Biochemist: The target is a bacterial nitrogenase-associated protein: MAAVDFYEKPGCIGNAKQKRFLWNAGHVLTVHNLLTEPWTPETLRPFFGDLPVSDWFNPTAPPITRGEICPQRIEADAALLAMVGQLILIRRPLLQVGDRKMAGFDLAVIDRWVGLAADSDWKQDVQTCPRTASSSSS

The starting nanobody, numbered sequentially, is: QVQLQESGGGLVQAGGSLRLSCAASGSTLSSLGTGWYRQAPGKEREFVAAIYDGGNTTYADSVKGRFTISRDNAKNTVYLQMNSLKPEDTAVYYCAVVDLGPYIKFYWGQGTQVTVSS

Predicted complex (target, then binder):
Amino acid sequence: MAAVDFYEKPGCIGNAKQKRFLWNAGHVLTVHNLLTEPWTPETLRPFFGDLPVSDWFNPTAPPITRGEICPQRIEADAALLAMVGQLILIRRPLLQVGDRKMAGFDLAVIDRWVGLAADSDWKQDVQTCPRTASSSSS
Amino acid sequence: QVQLQESGGGLVQAGGSLRLSCAASGSTLSSLGTGWYRQAPGKEREFVAAIYDGGNTTYADSVKGRFTISRDNAKNTVYLQMNSLKPEDTAVYYCAVVDLGPYIKFYWGQGTQVTVSS
């Protein structure tokens, strides 16, 4: 059992599934709205650890899916400055347990970190929030 | 291409104030994220403050309450008002701009030295 700070987009189906995996394993969650947190580049940076900068981004964010932003060649300071200006760009969820911070929800990594219960659904990728269908959203 | 020119640095006594300016040409700052960063000798560059389209501002904890970032759209200029300066604020201060087009473009100024004597 761990005390998990879980930073989500409220209403995101993927984040709801990720919270359910953590709850079913007996962890205690404090749920935060990522999109209203008073982030700075300094407070955001530790969640990304050693991930390449392109992996810091939410790949389903509208500016990215519309081709307005391409994460592949962005410098770290630029990425953080942009993310604080448009919080939807940040990869979800962000997690904190004690001093350890991470971005994303890889089930094998989370299971090794804090432990998960056996569940047939945990093989699915739940790192992204499904939107209303992107082809119908404009 | 965005070009950035910082000014307003110098030597100041602890407890004093300075106002840095970042003037942009080649683009309109009001449509971009604009930030101030600083780098002391032997240290990594660190975030200081930013102002965004719509006027939202954010600050590093170390400067909150002492520094104020603002923008003058008519002059295409971003300011950093630095009050209650401390010796640990000594650094080269850089203006940075993010253009959120299809490829994020990030521009740095040349930097301006701020030295705070005790």

Structural biologist: All structures and binding effects here are computed rather than measured, and could be mistaken.

Biochemist: The binder's Tyr52, in CDR2, lies against target Leu81, Val84 and Gly85 and hydrogen-bonds to Leu81's backbone. Does Y52L undermine what the starting design does well?

Structural biologist: Yes, predicted binding falls sharply, and no reliable pose emerges. Leucine probably cannot replace the broad ring and its hydroxyl against this helix.

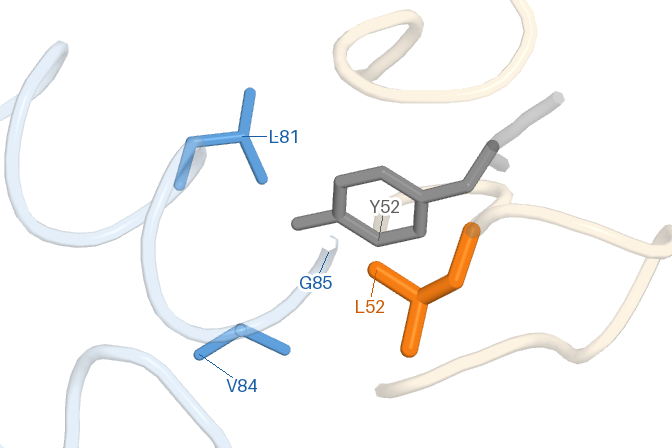
Y52L near Leu81, Val84 and Gly85, with the old side chain gray, the new one orange and target residues blue. In every panel, a dashed line is a polar contact in that particular model; some don't hold up in repeat predictions, and the text doesn't count them.

Biochemist: Thr58, also in CDR2, grazes target Trp39, Thr40 and Val84. T58Q: good idea or bad?

Structural biologist: Bad; predicted binding drops steeply, again without a trustworthy pose. Such light contacts don't explain that, though glutamine may be too long here.

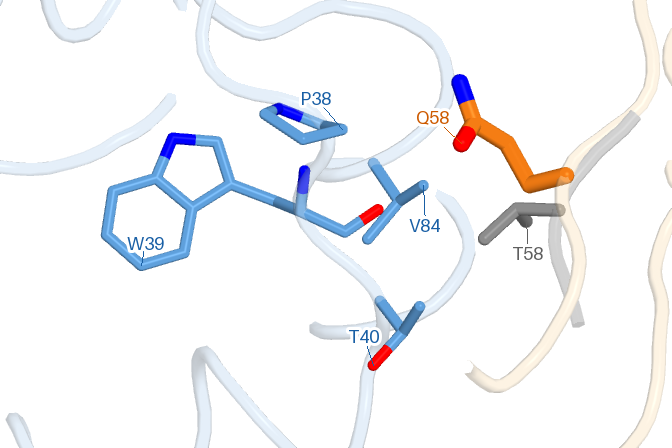
T58Q near target Trp39, Thr40 and Val84.

Biochemist: In CDR3, Ile104 meets target Phe57, Ile69, Ile74 and Ala82, while Phe106 covers Glu75, Asp77, Ala78 and Leu81. Is binding gained or reduced with I104L plus F106G?

Structural biologist: Reduced, in the prediction. Leu104 keeps only Ile69 and Ile74, and Gly106 holds no lasting contact. The binder's Arg45 also loses its salt bridge to Glu75, and its Leu100 leaves Ala82. Removing the ring plausibly hurts, but the mutations aren't separated.

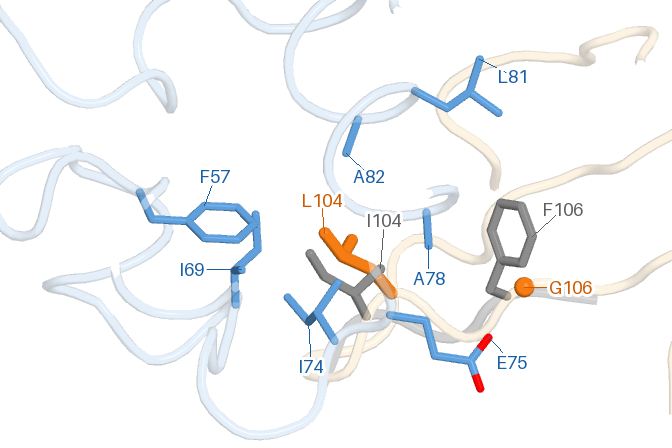
I104L and F106G near target Phe57, Ile69, Ile74, Glu75 and Leu81.

Biochemist: Gly33, in CDR1, only brushes target Leu81. Does G33L undermine the working design?

Structural biologist: Yes, modelled binding weakens. Leu33 does pack against Leu81, so the contacts don't explain the loss; its shape may fit poorly.

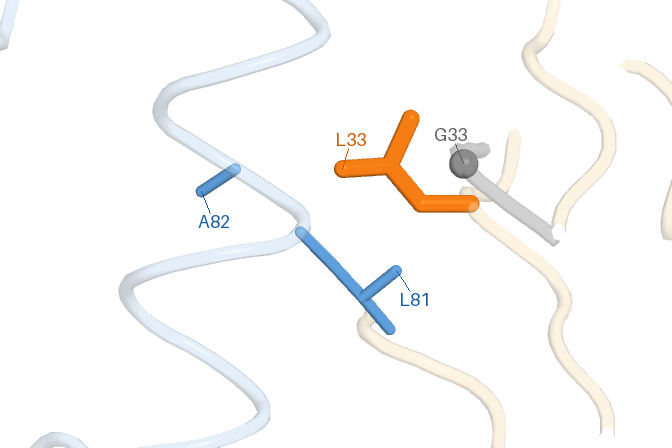
G33L near target Leu81 and Ala82.

Biochemist: In CDR3, Pro102 rests on target Glu68 and makes a backbone hydrogen bond with Cys70, which the binder's Tyr103 also touches. Is P102I with Y103D a good idea?

Structural biologist: No, predicted affinity drops. Asp103 forms a salt bridge with target Arg73, and the binder's Phe47 gains Thr40, but Ile102 merely skims residues 68 to 70, without the hydrogen bond. The exposed charge pair may not repay those losses, and either mutation could be responsible.

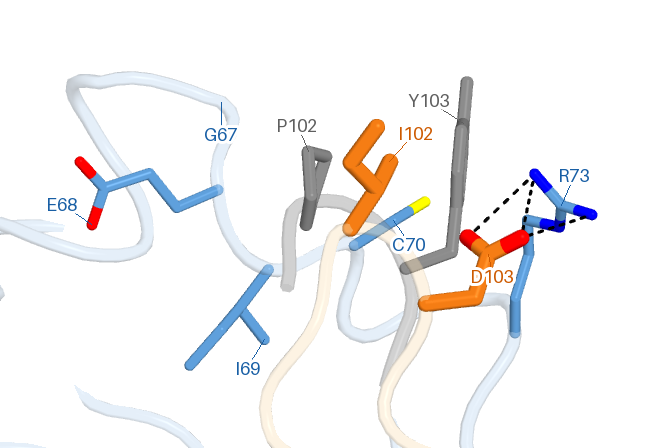
P102I and Y103D near target Glu68, Cys70 and Arg73.

Biochemist: Back to Gly33, with its faint touch on target Leu81. Is binding gained or reduced with G33V?

Structural biologist: Gained, the prediction says, so Val33 enters the working design. It still only grazes Leu81, but the binder's framework Tyr37 now packs there. Valine may steady the strand, an indirect benefit.

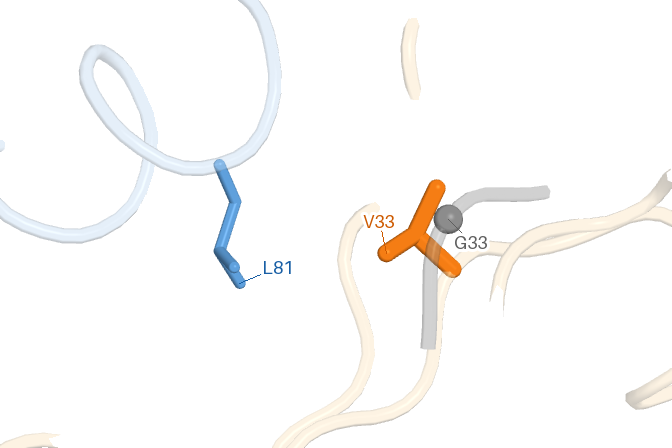
G33V near target Leu81.

Biochemist: Tyr59, in CDR2, has a marginal contact with target Thr40. Does Y59E undermine things?

Structural biologist: Yes, expected binding declines. Glu59 touches Thr40 just as lightly, and the binder's Phe47 gains target Glu42, but its Asp61 loses a backbone hydrogen bond to Glu42. More negative charge may be unwelcome near that acidic residue.

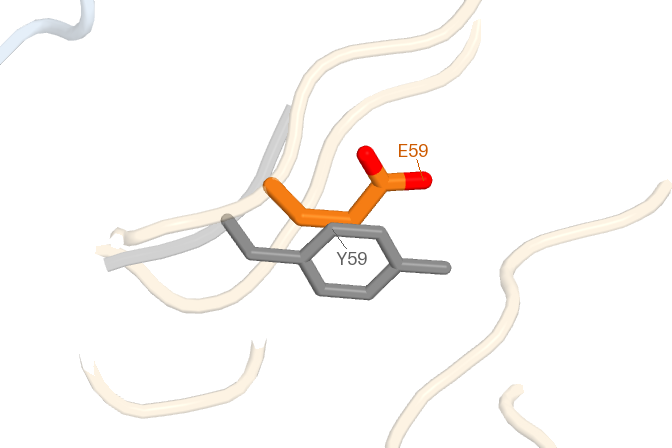
Y59E, with no target residue close enough to draw.

Biochemist: The binder's Ile104 now sits against target Ile69 and Ile74. I104K: good idea or bad?

Structural biologist: Bad; predicted binding falls heavily, leaving no dependable pose. Burying a charge among those isoleucines would probably be costly.

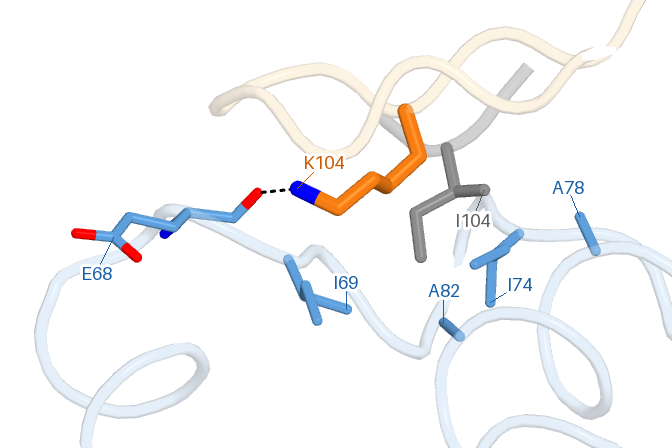
I104K near target Glu68, Ile69 and Ile74.

Biochemist: Next door, Tyr103 leans on target Cys70. Is binding gained or reduced with Y103K?

Structural biologist: Reduced, as modelled. Lys103 just brushes target Glu68, although the binder's Val33 now packs on Leu81. Both charged replacements here appear in weaker variants, suggesting the ring suits this surface better.

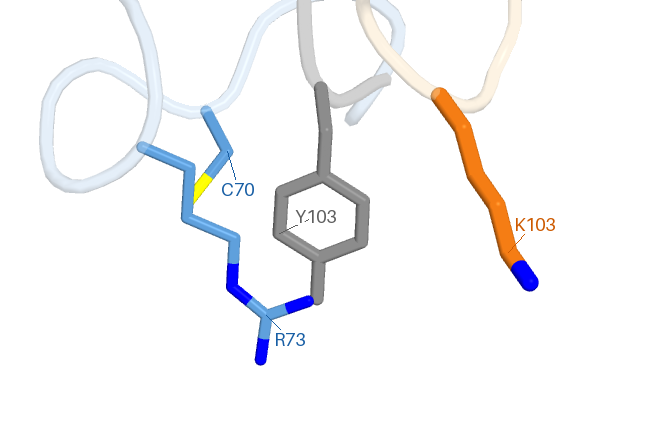
Y103K near target Cys70 and Arg73.

Biochemist: In the working design, Val33 has only a light touch on target Leu81. Does V33H undermine it?

Structural biologist: No, it builds on it with a large predicted gain, and His33 is carried forward. It packs against both Leu81 and Gly85, and the binder's Thr58 settles onto Thr40, though its Tyr52 gives up the hydrogen bond to Leu81. Glycine leaves the helix surface open, so a flat ring may lie there better than leucine or valine.

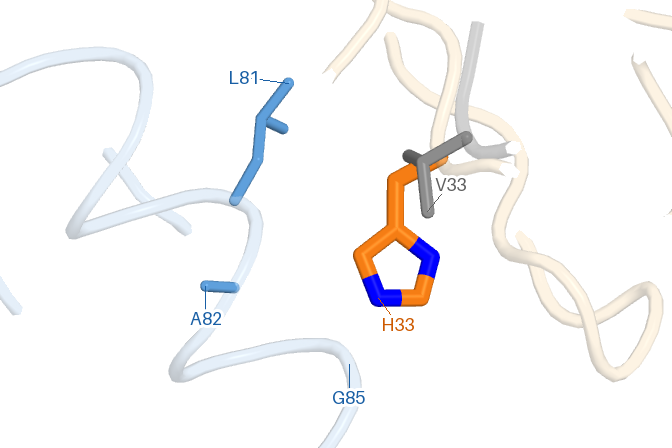
V33H near target Leu81, Ala82 and Gly85.

Biochemist: In CDR3, Val98 contacts target Ala78 and Leu81, and Ile104 contacts Phe57, Ile69 and Ile74. Is V98L with I104V a good idea?

Structural biologist: Yes, predicted affinity rises, and both join the working design. Leu98 meets Leu81 and Ala82, Val104 keeps Ile69 and Ile74, and the binder's Tyr103 leaves Cys70. One side chain grows as the other shrinks, perhaps improving the hydrophobic fit, but neither can be credited alone.

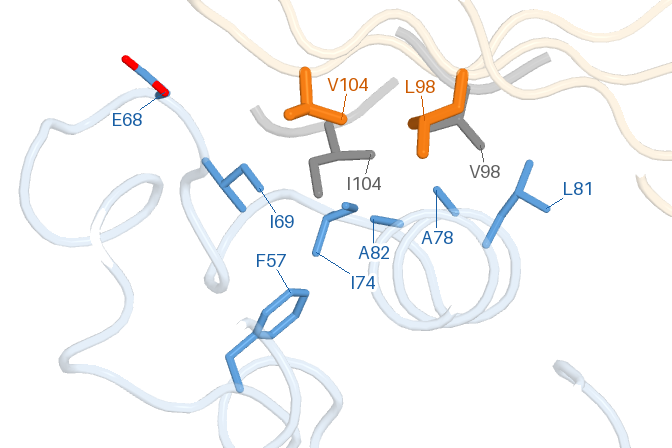
V98L and I104V near target Ile69, Ile74, Leu81 and Ala82.

Biochemist: The binder's Pro102 now only skims target Gly67 and Glu68. Is binding gained or reduced with P102E?

Structural biologist: Neither; it's predicted to be about unchanged, so proline stays. Glu102 skims the same residues, while the binder's Phe106 loses Leu81. This position probably now faces mostly solvent.

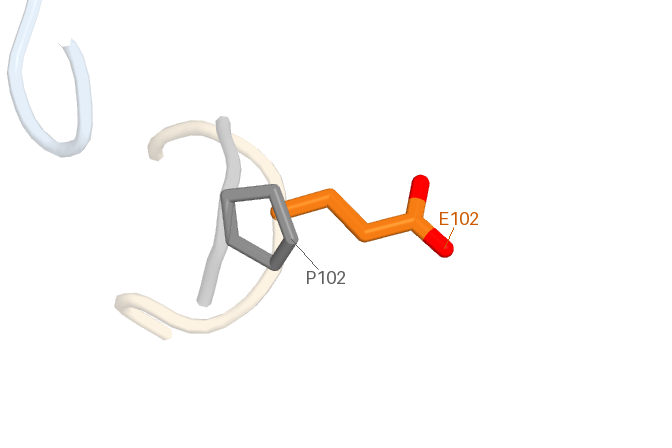
P102E, with no target residue near enough to show.

Biochemist: The binder's Tyr52 still covers target Leu81, Val84 and Gly85, without its hydrogen bond. Does Y52L undermine this working design?

Structural biologist: Yes, computed binding falls, though less drastically than before. Leu52 hardly reaches those three residues, and the binder's Thr58 loses Thr40. Leucine seems too small to span the patch.

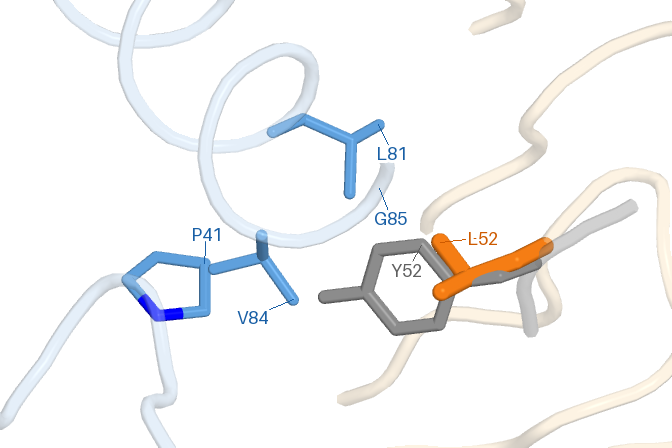
Y52L near target Leu81, Val84 and Gly85.

Biochemist: His33 in CDR1 lies against target Leu81 and Gly85. H33D: good idea or bad?

Structural biologist: Bad; predicted binding drops sharply. Asp33 keeps Leu81 but loses Gly85. A short, charged side chain likely covers less of this nonpolar surface and pays to shed its water.

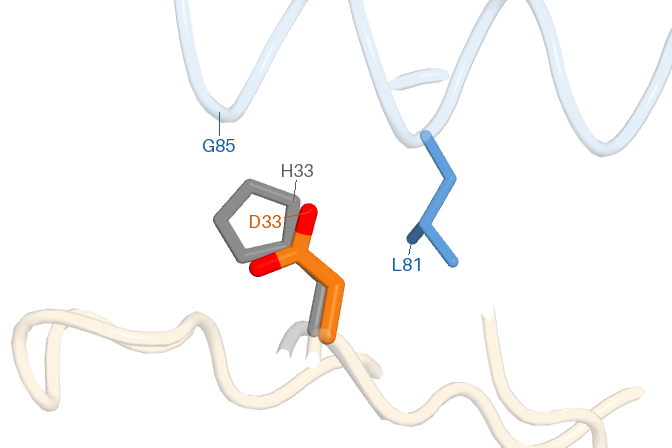
H33D near target Leu81 and Gly85.

Biochemist: Again the binder's Tyr52, on target Leu81, Val84 and Gly85. Is binding gained or reduced with Y52F?

Structural biologist: Reduced, by the prediction. Phe52 keeps all three contacts, yet the binder's Thr58 again loses Thr40. The hydroxyl may help position CDR2, though the contacts don't show how.

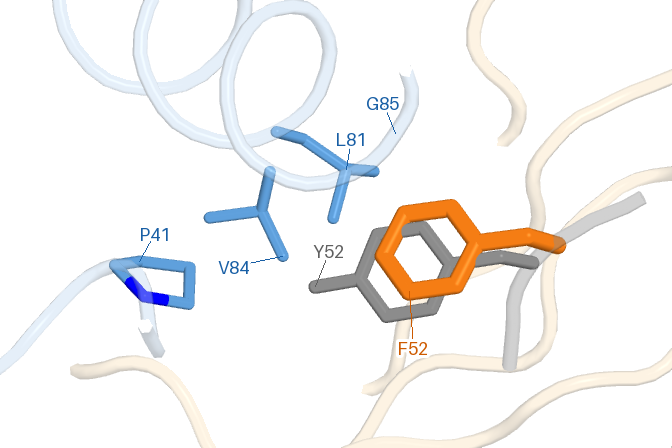
Y52F near target Leu81, Val84 and Gly85.

Biochemist: Which design comes out best overall?

Structural biologist: The one carrying G33H, V98L and I104V, predicted to bind far better than the start, with a confidently modelled interface: QVQLQESGGGLVQAGGSLRLSCAASGSTLSSLHTGWYRQAPGKEREFVAAIYDGGNTTYADSVKGRFTISRDNAKNTVYLQMNSLKPEDTAVYYCAVLDLGPYVKFYWGQGTQVTVSS

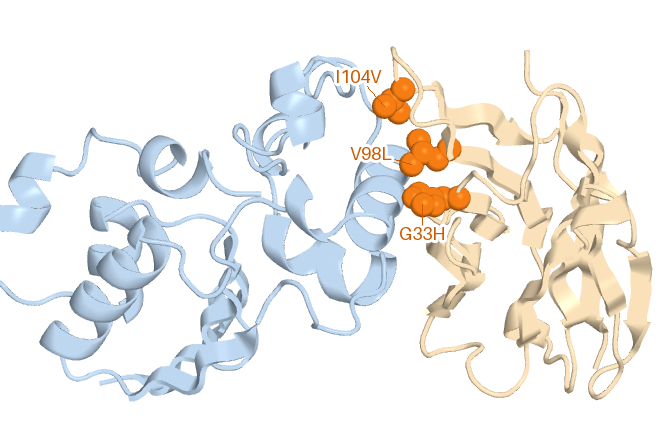
The final complex, with the target pale blue, the binder pale orange and side chains that differ from the start as orange spheres.

Biochemist: So what does this target want from a binder?

Structural biologist: The predictions favor covering the target helix around Leu81, with histidine at binder position 33 and tyrosine at 52 both reaching Gly85. They favor the hydrophobic pairing of Leu98, on that helix, and Val104, on target Ile69 and Ile74. The best design also keeps Phe106 across the helix, Tyr103 on target Arg73 and a compact Thr58 on Thr40.

The framework completes the modelled interface, though no variant mutates it: Arg45 pairs with target Glu75 and Asp77, Tyr37 rests on Asp77, Phe47 on Pro41, and Trp108 hydrogen-bonds to Glu75.

The predictions disfavor charges at binder positions 33, 59, 103 and 104, leucine at 33, glutamine at 58, and leucine or phenylalanine at 52, while 102 tolerates glutamate in the best design. Fitting the surface appears to matter more than simply adding a contact or salt bridge.